Client: The site I'm looking at has an exposed loop proline, its ring lying against several of my nanobody's side chains. The target is a ribonuclease P protein component from Acidobacteriota.

Target sequence: MRHTLRPHERVRRRPEFLQAYEQGRKHHARFMTMFARECSLPAARLGVSATRKFGPAVVRNRAKRRARELFRHHKPMPGVDLVIIPRRGFDTVAFQELVTDFLSALRRLRVRVVANEGMAT

Starting nanobody: EVQLVESGGGLVQAGGSLRLFCAASGFTFSSSNMAWLRQAPGKRREWVALINSEGETNYADSVKDRFTISRDNAKNTVSLQMNSLKPEDTAIYFCARWTGFRFDLWGQGTQVTVSS

The two are predicted to dock like this:
């Protein structure tokens, strides 16, 4: 799968990020902090909040690309806003380590994935 | 009693159309999010179309522009108009209610068979 995230698959506005922080379930993983907020949108959406504390623009953009790749390959079930705050190492560790960390975080937050693993019922 | 009951399935020729219906009872339908899913023989169940309580919709890529989900809050029904049917659309079709990122109520399913 080489498709980018569609516009309706992205959390883009500040108030939407704040809603995820305020109303969502939170998990502090090895390479990321993850928030998952249940919503009534008929889609799963990803927001990436890479602050200047994480690194310069090149590092932040790399982290955003890796987060989008995780999301594309392991798409959550519809009806969730997922926000990732990258932590130290997110941009540099082997992608498989990020996959393991991402999937573990989803499981901890009780977020089911759709692709290749069958549907949650 | 909370339930979803599907109808409208059957046998149809490739290129044909069918309309599925789902009758909901026992819960506040107008504030609920609804979906159609399908399961082909030997395959995993997949979502096909979603509609939230406000009428916003989404479709799986495989059915986009061919299928239309709609709801009638006065009749507590959700329907799926299926046009330009293909043999690969052959499946059991399920109506479901979804909450956040879960499907928490399912109908019994209705068979759709598309012959070539």
């Amino acid at each position: 799968m080489r498709h980018t995230l569609r516009p309706h698959e992205r959390v883009r506005r500040r108030p939407e990020f704040l809603q995820a922080y305020e109303q969502g379930r939170k998990h502090h993983a090895r390479f990321m902090t993850m928030f998952a907020r249940e919503c009534s949108l008929p889609a799963a959406r990803l927001g990436v909040s890479a602050t200047r504390k994480f690194g310069p623009a090149v590092v932040r953009n790399r982290a955003k690309r890796r987060a989008r790749e995780l999301f594309r390959h392991h798409k959550p079930m519809p009806g969730v806003d997922l926000v990732i705050i990258p932590r130290r190492g997110f941009d540099t560790v082997a992608f498989q380590e990020l996959v393991t960390d991402f999937l573990s975080a989803l499981r901890r937050l009780r977020v089911r994935v759709v692709a290749n693993e069958g549907m949650a019922t | 009693e909370v339930q979803l009951v599907e109808s409208g399935g059957g046998l149809v020729q490739a290129g044909g159309s069918l309309r599925l219906f789902c009758a909901a009872s026992g819960f506040t339908f107008s504030s609920s999010n609804m979906a159609w899913l399908r399961q082909a023989p030997g395959k995993r169940r997949e979502w096909v179309a979603l509609i939230n309580s406000e009428g916003e919709t989404n479709y799986a890529d495989s059915v986009k522009d061919r299928f239309t989900i709609s709801r009638d809050n006065a009749k507590n029904t959700v329907s799926l108009q299926m046009n330009s049917l293909k043999p690969e659309d052959t499946a059991i079709y399920f109506c479901a209610r979804w909450t956040g990122f879960r499907f928490d109520l399912w109908g019994q399913g209705t068979q759709v068979t598309v012959s070539s």

Consultant: That is target Pro42, numbering each chain sequentially, with no antibody scheme. Binder Leu50, Glu56, Asn58 and Trp98 all touch it, while Asn33 and Asn52 hydrogen bond to nearby target Ser40. CDR3 also reaches target Glu38, Met77 and Val80. Every structure and change in binding here is a computational prediction, not an observation.

Client: Each variant builds on the best design so far, the parent. What does Thr99Val in CDR3 do?

Consultant: It ranks better and becomes the parent. Binder Thr99 has no steady contact with the target, and valine only grazes target Glu38, while framework Arg44 loses its contact with target Glu117. Those contacts don't explain the gain. Replacing a hydroxyl with a methyl may suit the loop's own packing.

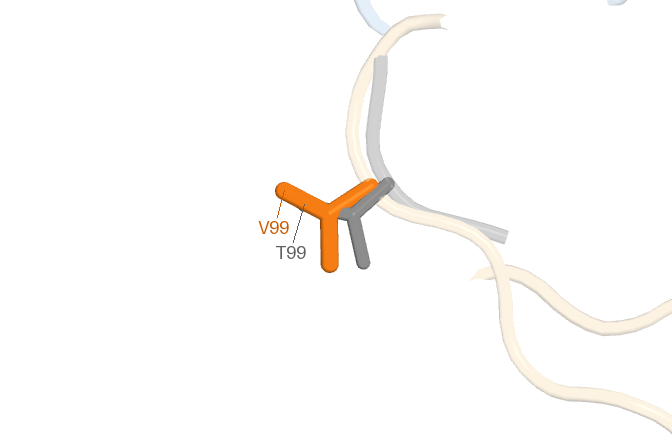
Thr99Val, with the old side chain gray and the new one orange; target residues are blue in the close-ups, but none is near enough to draw here. The close-ups each come from a single predicted structure, whose polar contacts are dashed; the text follows the consensus of the predictions, so the two can differ.

Client: What about Asn33Leu in CDR1, Asn52Ala in CDR2 and Phe103Lys in CDR3 together?

Consultant: Predicted affinity falls, so the parent stays. Binder Asn33 only brushes target Ser40 in this parent, whereas leucine lies against Ser40, Leu41 and Pro42. Ala52 touches Pro42 but cannot make asparagine's hydrogen bond to the Ser40 backbone. Lys103 gives up phenylalanine's contact with target Met77 and puts a positive charge near target Arg112. The pose shifts, and binder Trp98 leaves the Ser40 to Pro42 stretch to bond with the backbone of target Pro78. No single change can take the blame.

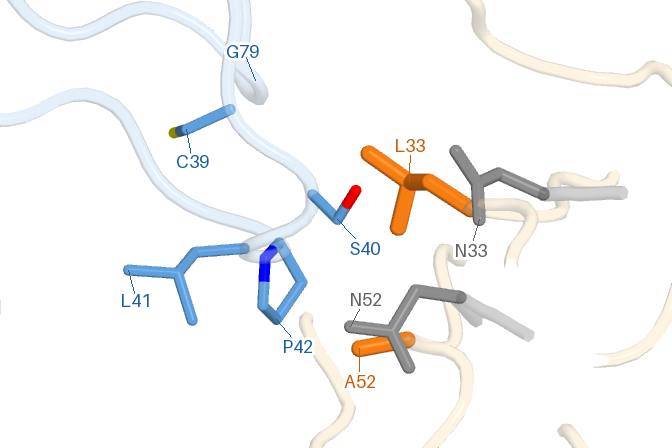
Asn33Leu and Asn52Ala, with target Cys39, Ser40, Leu41, Pro42 and Gly79.

Client: And Asn33Leu alone?

Consultant: It is expected to be a much weaker binder. The slight contact with target Ser40 gives way to a complex that cannot be modelled with confidence. A branched, nonpolar side chain may fit poorly here, and the accompanying changes in the previous variant perhaps let it settle into a different arrangement.

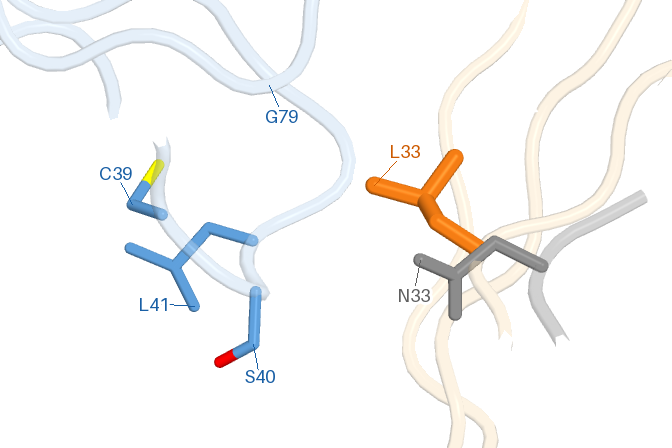
Asn33Leu, with target Cys39, Ser40, Leu41 and Gly79.

Client: How does Leu50Met in CDR2 fare?

Consultant: It is predicted to strengthen binding, and it is carried forward. Binder Leu50 rests against both target Pro42 and Pro78, while methionine keeps only Pro78. The gain therefore doesn't come from reaching more of the target. An unbranched, flexible chain may simply fit more comfortably against that proline ring.

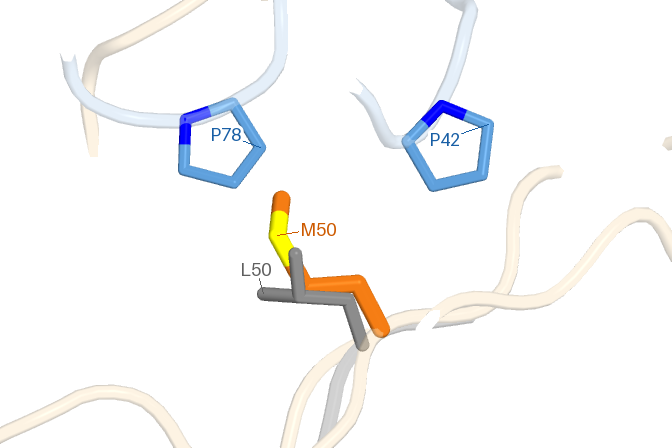
Leu50Met, with target Pro42 and Pro78.

Client: What happens with Gly100Arg in CDR3?

Consultant: It scores far below the parent. Binder Gly100 skims target Glu38, Cys39, Pro78 and Gly79, and with arginine no reliable pose emerges. A nearby glutamate might seem to invite a positive charge, but the loop probably passes too close to the target to accommodate so long a side chain.

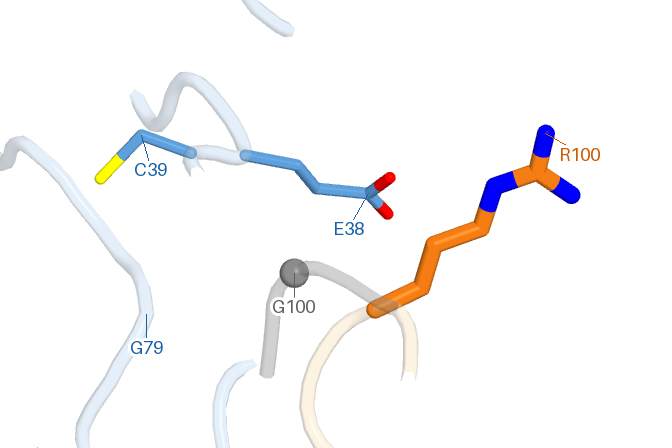
Gly100Arg, with target Glu38, Cys39 and Gly79.

Client: Suppose Asn33Tyr, Asn52Asp and Gly100Lys are combined.

Consultant: That variant ranks far worse. Its placement is too uncertain to read new contacts from. Tyrosine and lysine add bulk where the parent's small residues lightly touch the target. Aspartate also lacks the amide hydrogens that binder Asn52 can donate to the target Ser40 backbone. Any of these could contribute.

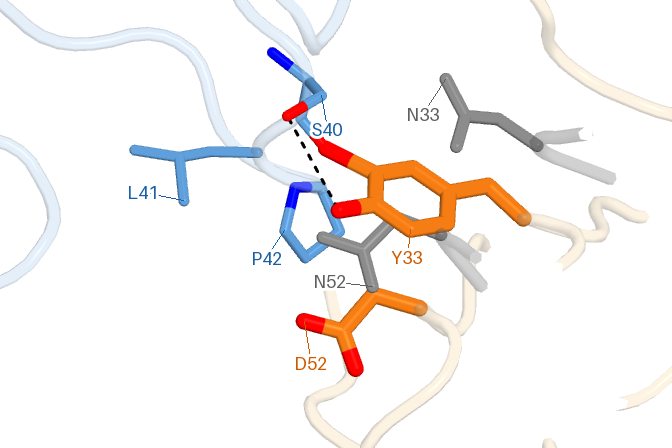
Asn52Asp and Asn33Tyr, with target Ser40, Leu41 and Pro42.

Client: And Asn33Gly with Gly100Leu and Arg102Lys?

Consultant: Predicted affinity falls sharply. There is no dependable model of the complex. The variant removes the side chain beside target Ser40, adds one at the close approach to Gly79, and alters the CDR3 arginine that forms a salt bridge with target Glu38. Lysine keeps the charge, but whether it could keep the bridge is unresolved.

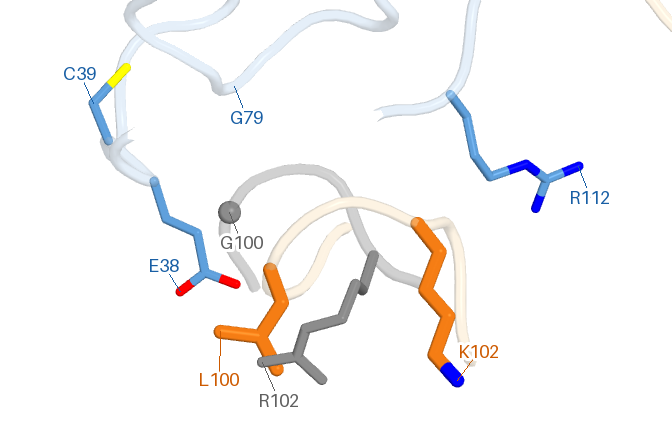
Gly100Leu and Arg102Lys, with target Glu38, Cys39, Gly79 and Arg112.

Client: What does Phe101Leu in CDR3 do?

Consultant: It ranks about level with the parent, which stays. Binder Phe101 lies against target Glu38, Gly79, Val80, Arg110 and Val111. Leucine keeps these except Arg110, adds Met77, and hydrogen bonds to Glu38 through its own backbone. Meanwhile binder Arg102 loses its salt bridge with Glu38. The gains and losses may cancel, and an aromatic ring seems unnecessary here.

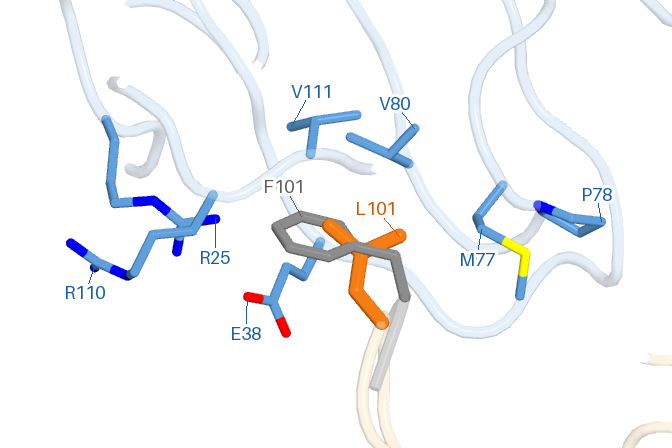
Phe101Leu, with target Arg25, Glu38, Met77, Pro78, Val80, Arg110 and Val111.

Client: And Phe103Met, further along that loop?

Consultant: Predicted affinity is essentially unchanged, and the change is not kept. Binder Phe103 sits against target Met77, which methionine only just reaches. This suggests that close packing here contributes little, at least while the side chain stays sizeable and nonpolar.

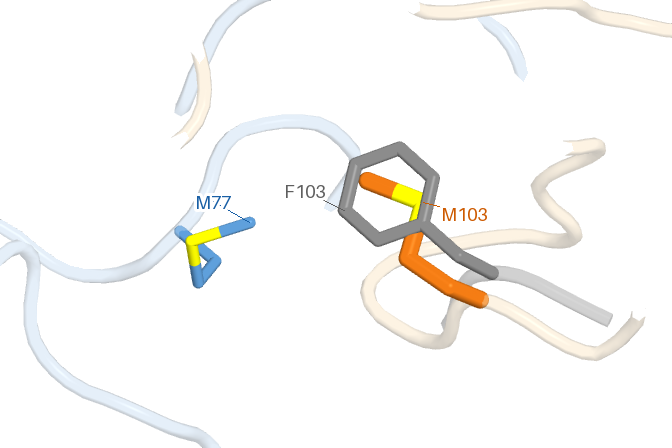
Phe103Met, with target Met77.

Client: How about Asn33Gln?

Consultant: It is predicted to weaken binding greatly. The light touch on target Ser40 is replaced by a pose too doubtful to interpret. Glutamine keeps the amide and is just a methylene longer, so polarity alone is apparently not enough. Taken with leucine, it suggests tight limits on length and shape.

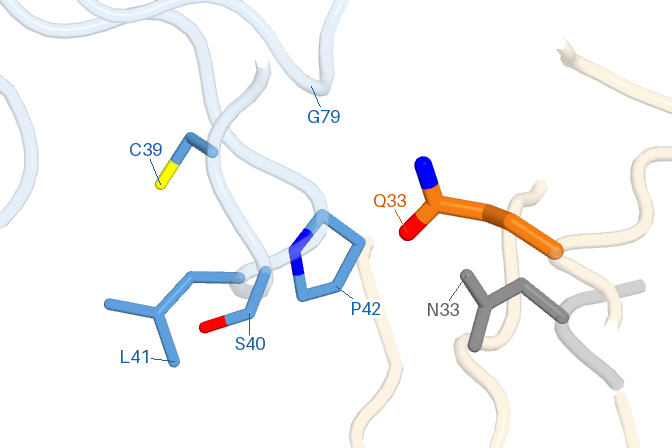
Asn33Gln, with target Cys39, Ser40, Leu41, Pro42 and Gly79.

Client: Then what about Asn33Gly by itself?

Consultant: It scores below the parent, though less severely than glutamine or leucine alone. Glycine has no lasting contact with the target. Asparagine's modest contact with Ser40, or its support of neighbouring binder residues, seems to matter. An empty space appears easier to tolerate than an ill-fitting side chain.

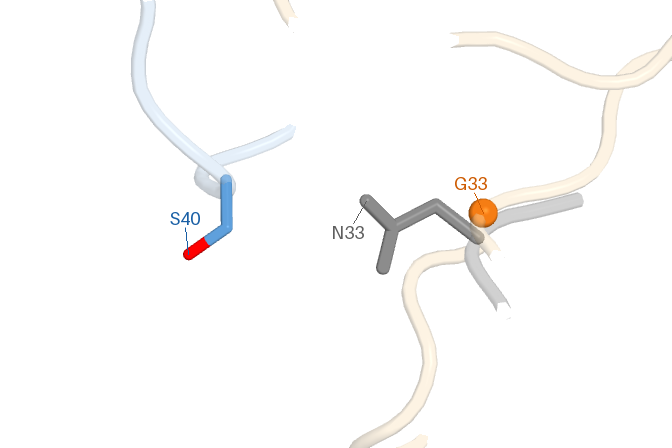
Asn33Gly, with target Ser40.

Client: What does Gly100Ser give?

Consultant: It is expected to be a far weaker binder. Where glycine slips past target Glu38, Cys39, Pro78 and Gly79, even serine leaves the nanobody without a convincing placement. Arginine's length and charge are thus unlikely to be the whole story. Either there is hardly any room, or the loop needs a backbone shape that glycine adopts most easily.

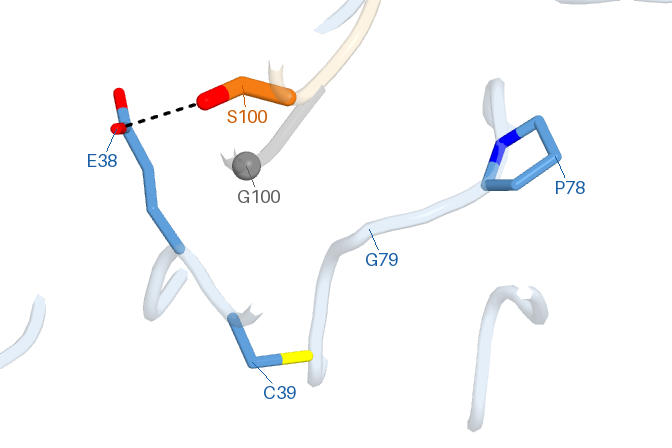
Gly100Ser, with target Glu38, Cys39, Pro78 and Gly79.

Client: And Asn52Phe?

Consultant: It ranks far worse. No trustworthy pose is found. Binder Asn52 hydrogen bonds to the target Ser40 backbone, which a phenyl ring cannot do, and the ring needs more space as well. Alanine and aspartate also lack that donor, which fits the bond being important, although both come with other changes.

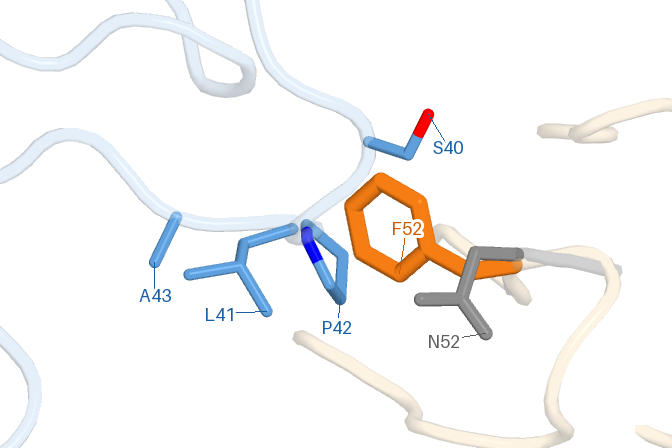
Asn52Phe, overlaid on the parent's pose, with target Ser40, Leu41, Pro42 and Ala43.

Client: What about Glu56Val in CDR2?

Consultant: It scores about the same as the parent and is not kept. Glutamate and valine both lean on target Pro42, and binder Asn52 now touches that ring too. The negative charge seems dispensable, as one might expect against a nonpolar proline, but valine brings no clear benefit.

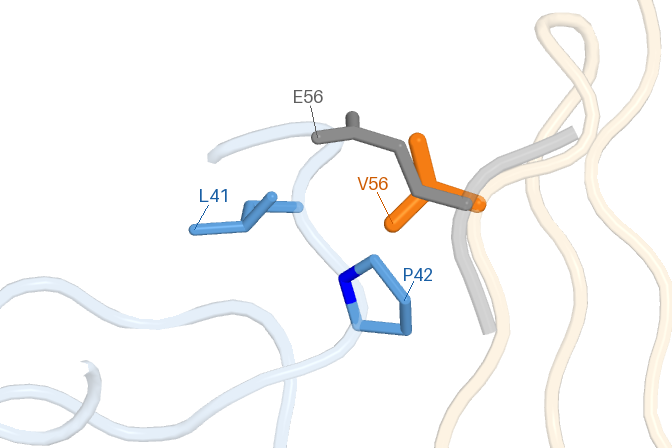
Glu56Val, with target Leu41 and Pro42.

Client: How do Glu56Leu, Thr57Tyr and Phe101Gln do together?

Consultant: Predicted affinity rises, and this becomes the parent. Binder Leu56 keeps the contact with target Pro42, Asn52 gains one, and Tyr57 only grazes the ring, as threonine does. The clearest difference is at binder Gln101. It trades phenylalanine's contacts with target Arg110 and Val111 for Met77 and Arg112, while staying against Gly79 and Val80. It also hydrogen bonds to the backbones of Met77 and Arg112, and its own backbone bonds to target Glu38. An amide can satisfy backbone groups that a phenyl ring merely covers. That is a plausible source of the gain, but the credit belongs to the set, since none of these changes is tried alone.

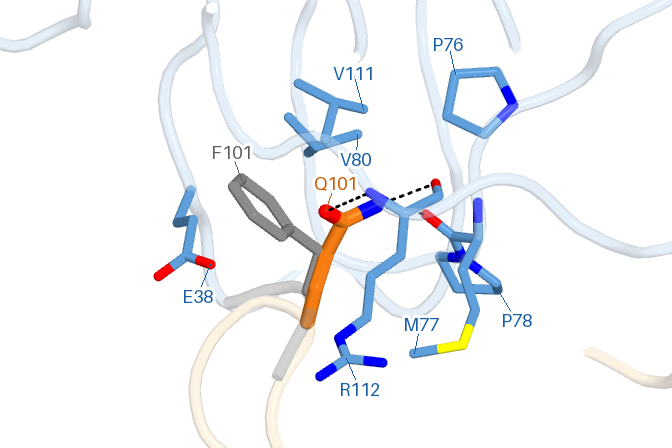
Phe101Gln, with target Glu38, Pro76, Met77, Pro78, Val80, Val111 and Arg112.

Client: What about Tyr57Leu, Gly100Leu and Phe103Leu on that parent?

Consultant: The variant scores far below it. Binder Leu57 still just brushes target Pro42, and Leu103 keeps only a faint contact with Met77. Leu100 presses against target Glu38 and Cys39, and framework Arg44 gains a bond to the target Ala115 backbone. However, Gln101 loses its backbone bond to Glu38, Trp98 comes off Leu41, and Asn52 comes off Pro42. Given the arginine and serine results, I suspect Leu100 displaces its neighbours, though this variant cannot isolate that.

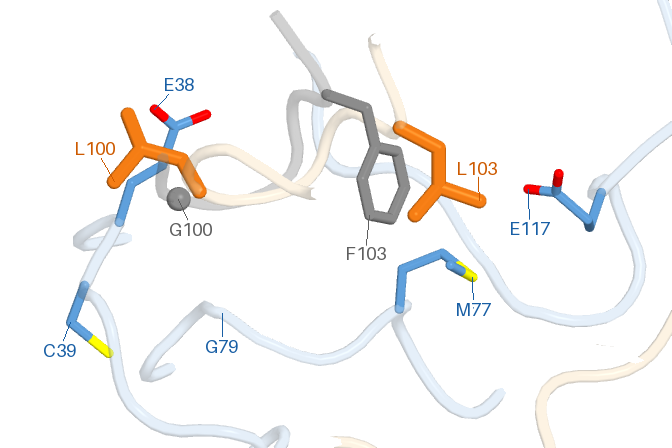
Gly100Leu and Phe103Leu, with target Glu38, Cys39, Met77, Gly79 and Glu117.

Client: And Asn58Gly in CDR2?

Consultant: It ranks much the same, so the parent stays. Binder Asn58 lies against target Pro42 and hydrogen bonds to its backbone, whereas glycine hardly reaches it. Gln101 also loses its backbone bond to target Glu38. The contacts don't explain why this costs so little, and they show that a modelled hydrogen bond need not be essential.

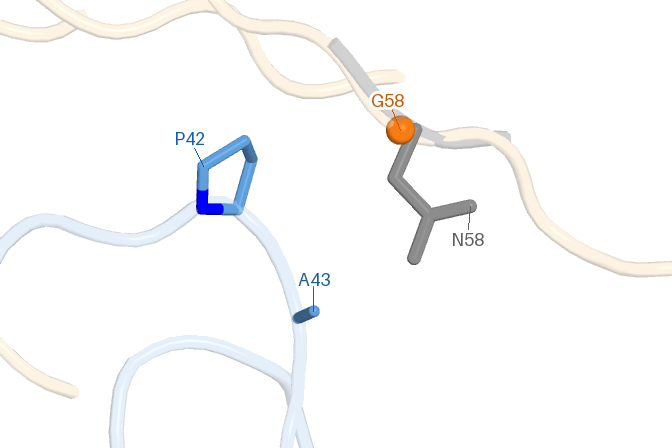
Asn58Gly, with target Pro42 and Ala43.

Client: Which design comes out best overall?

Consultant: The one carrying Leu50Met, Glu56Leu, Thr57Tyr, Thr99Val and Phe101Gln. It is expected to be a much stronger binder than the starting nanobody, and its interface is modelled with confidence.

Final nanobody: EVQLVESGGGLVQAGGSLRLFCAASGFTFSSSNMAWLRQAPGKRREWVAMINSEGLYNYADSVKDRFTISRDNAKNTVSLQMNSLKPEDTAIYFCARWVGQRFDLWGQGTQVTVSS

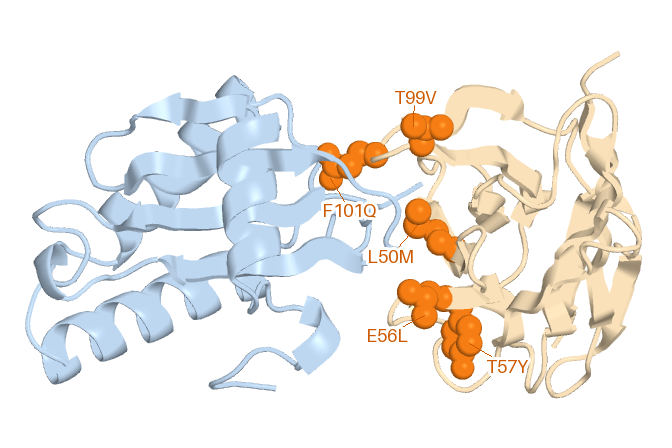
The whole final complex, with the target pale blue, the binder pale orange and the side chains that differ from the start as orange spheres.

Client: So what does this target want from a binder?

Consultant: The predictions favor nonpolar cover for its two prolines and well-placed amides for its exposed backbone. Binder Trp98 lies along target Ser40 to Pro42, and Leu56 meets Pro42. Met50 and framework Trp47 cover target Pro78, with Phe103 against Met77. Asn52 bonds to the Ser40 backbone, and Gln101, as part of a favorable combination, bonds to those of Met77 and Arg112. Valine is preferred to threonine at binder position 99, while positions 56, 58, 101 and 103 allow some variation.

The predictions are strictest about Asn33, Asn52 and Gly100 in the binder. Avoid enlarging or removing the side chain at 33, losing the compact hydrogen bond donor at 52, or adding a side chain at 100, where the loop passes close to target Glu38, Cys39 and Gly79.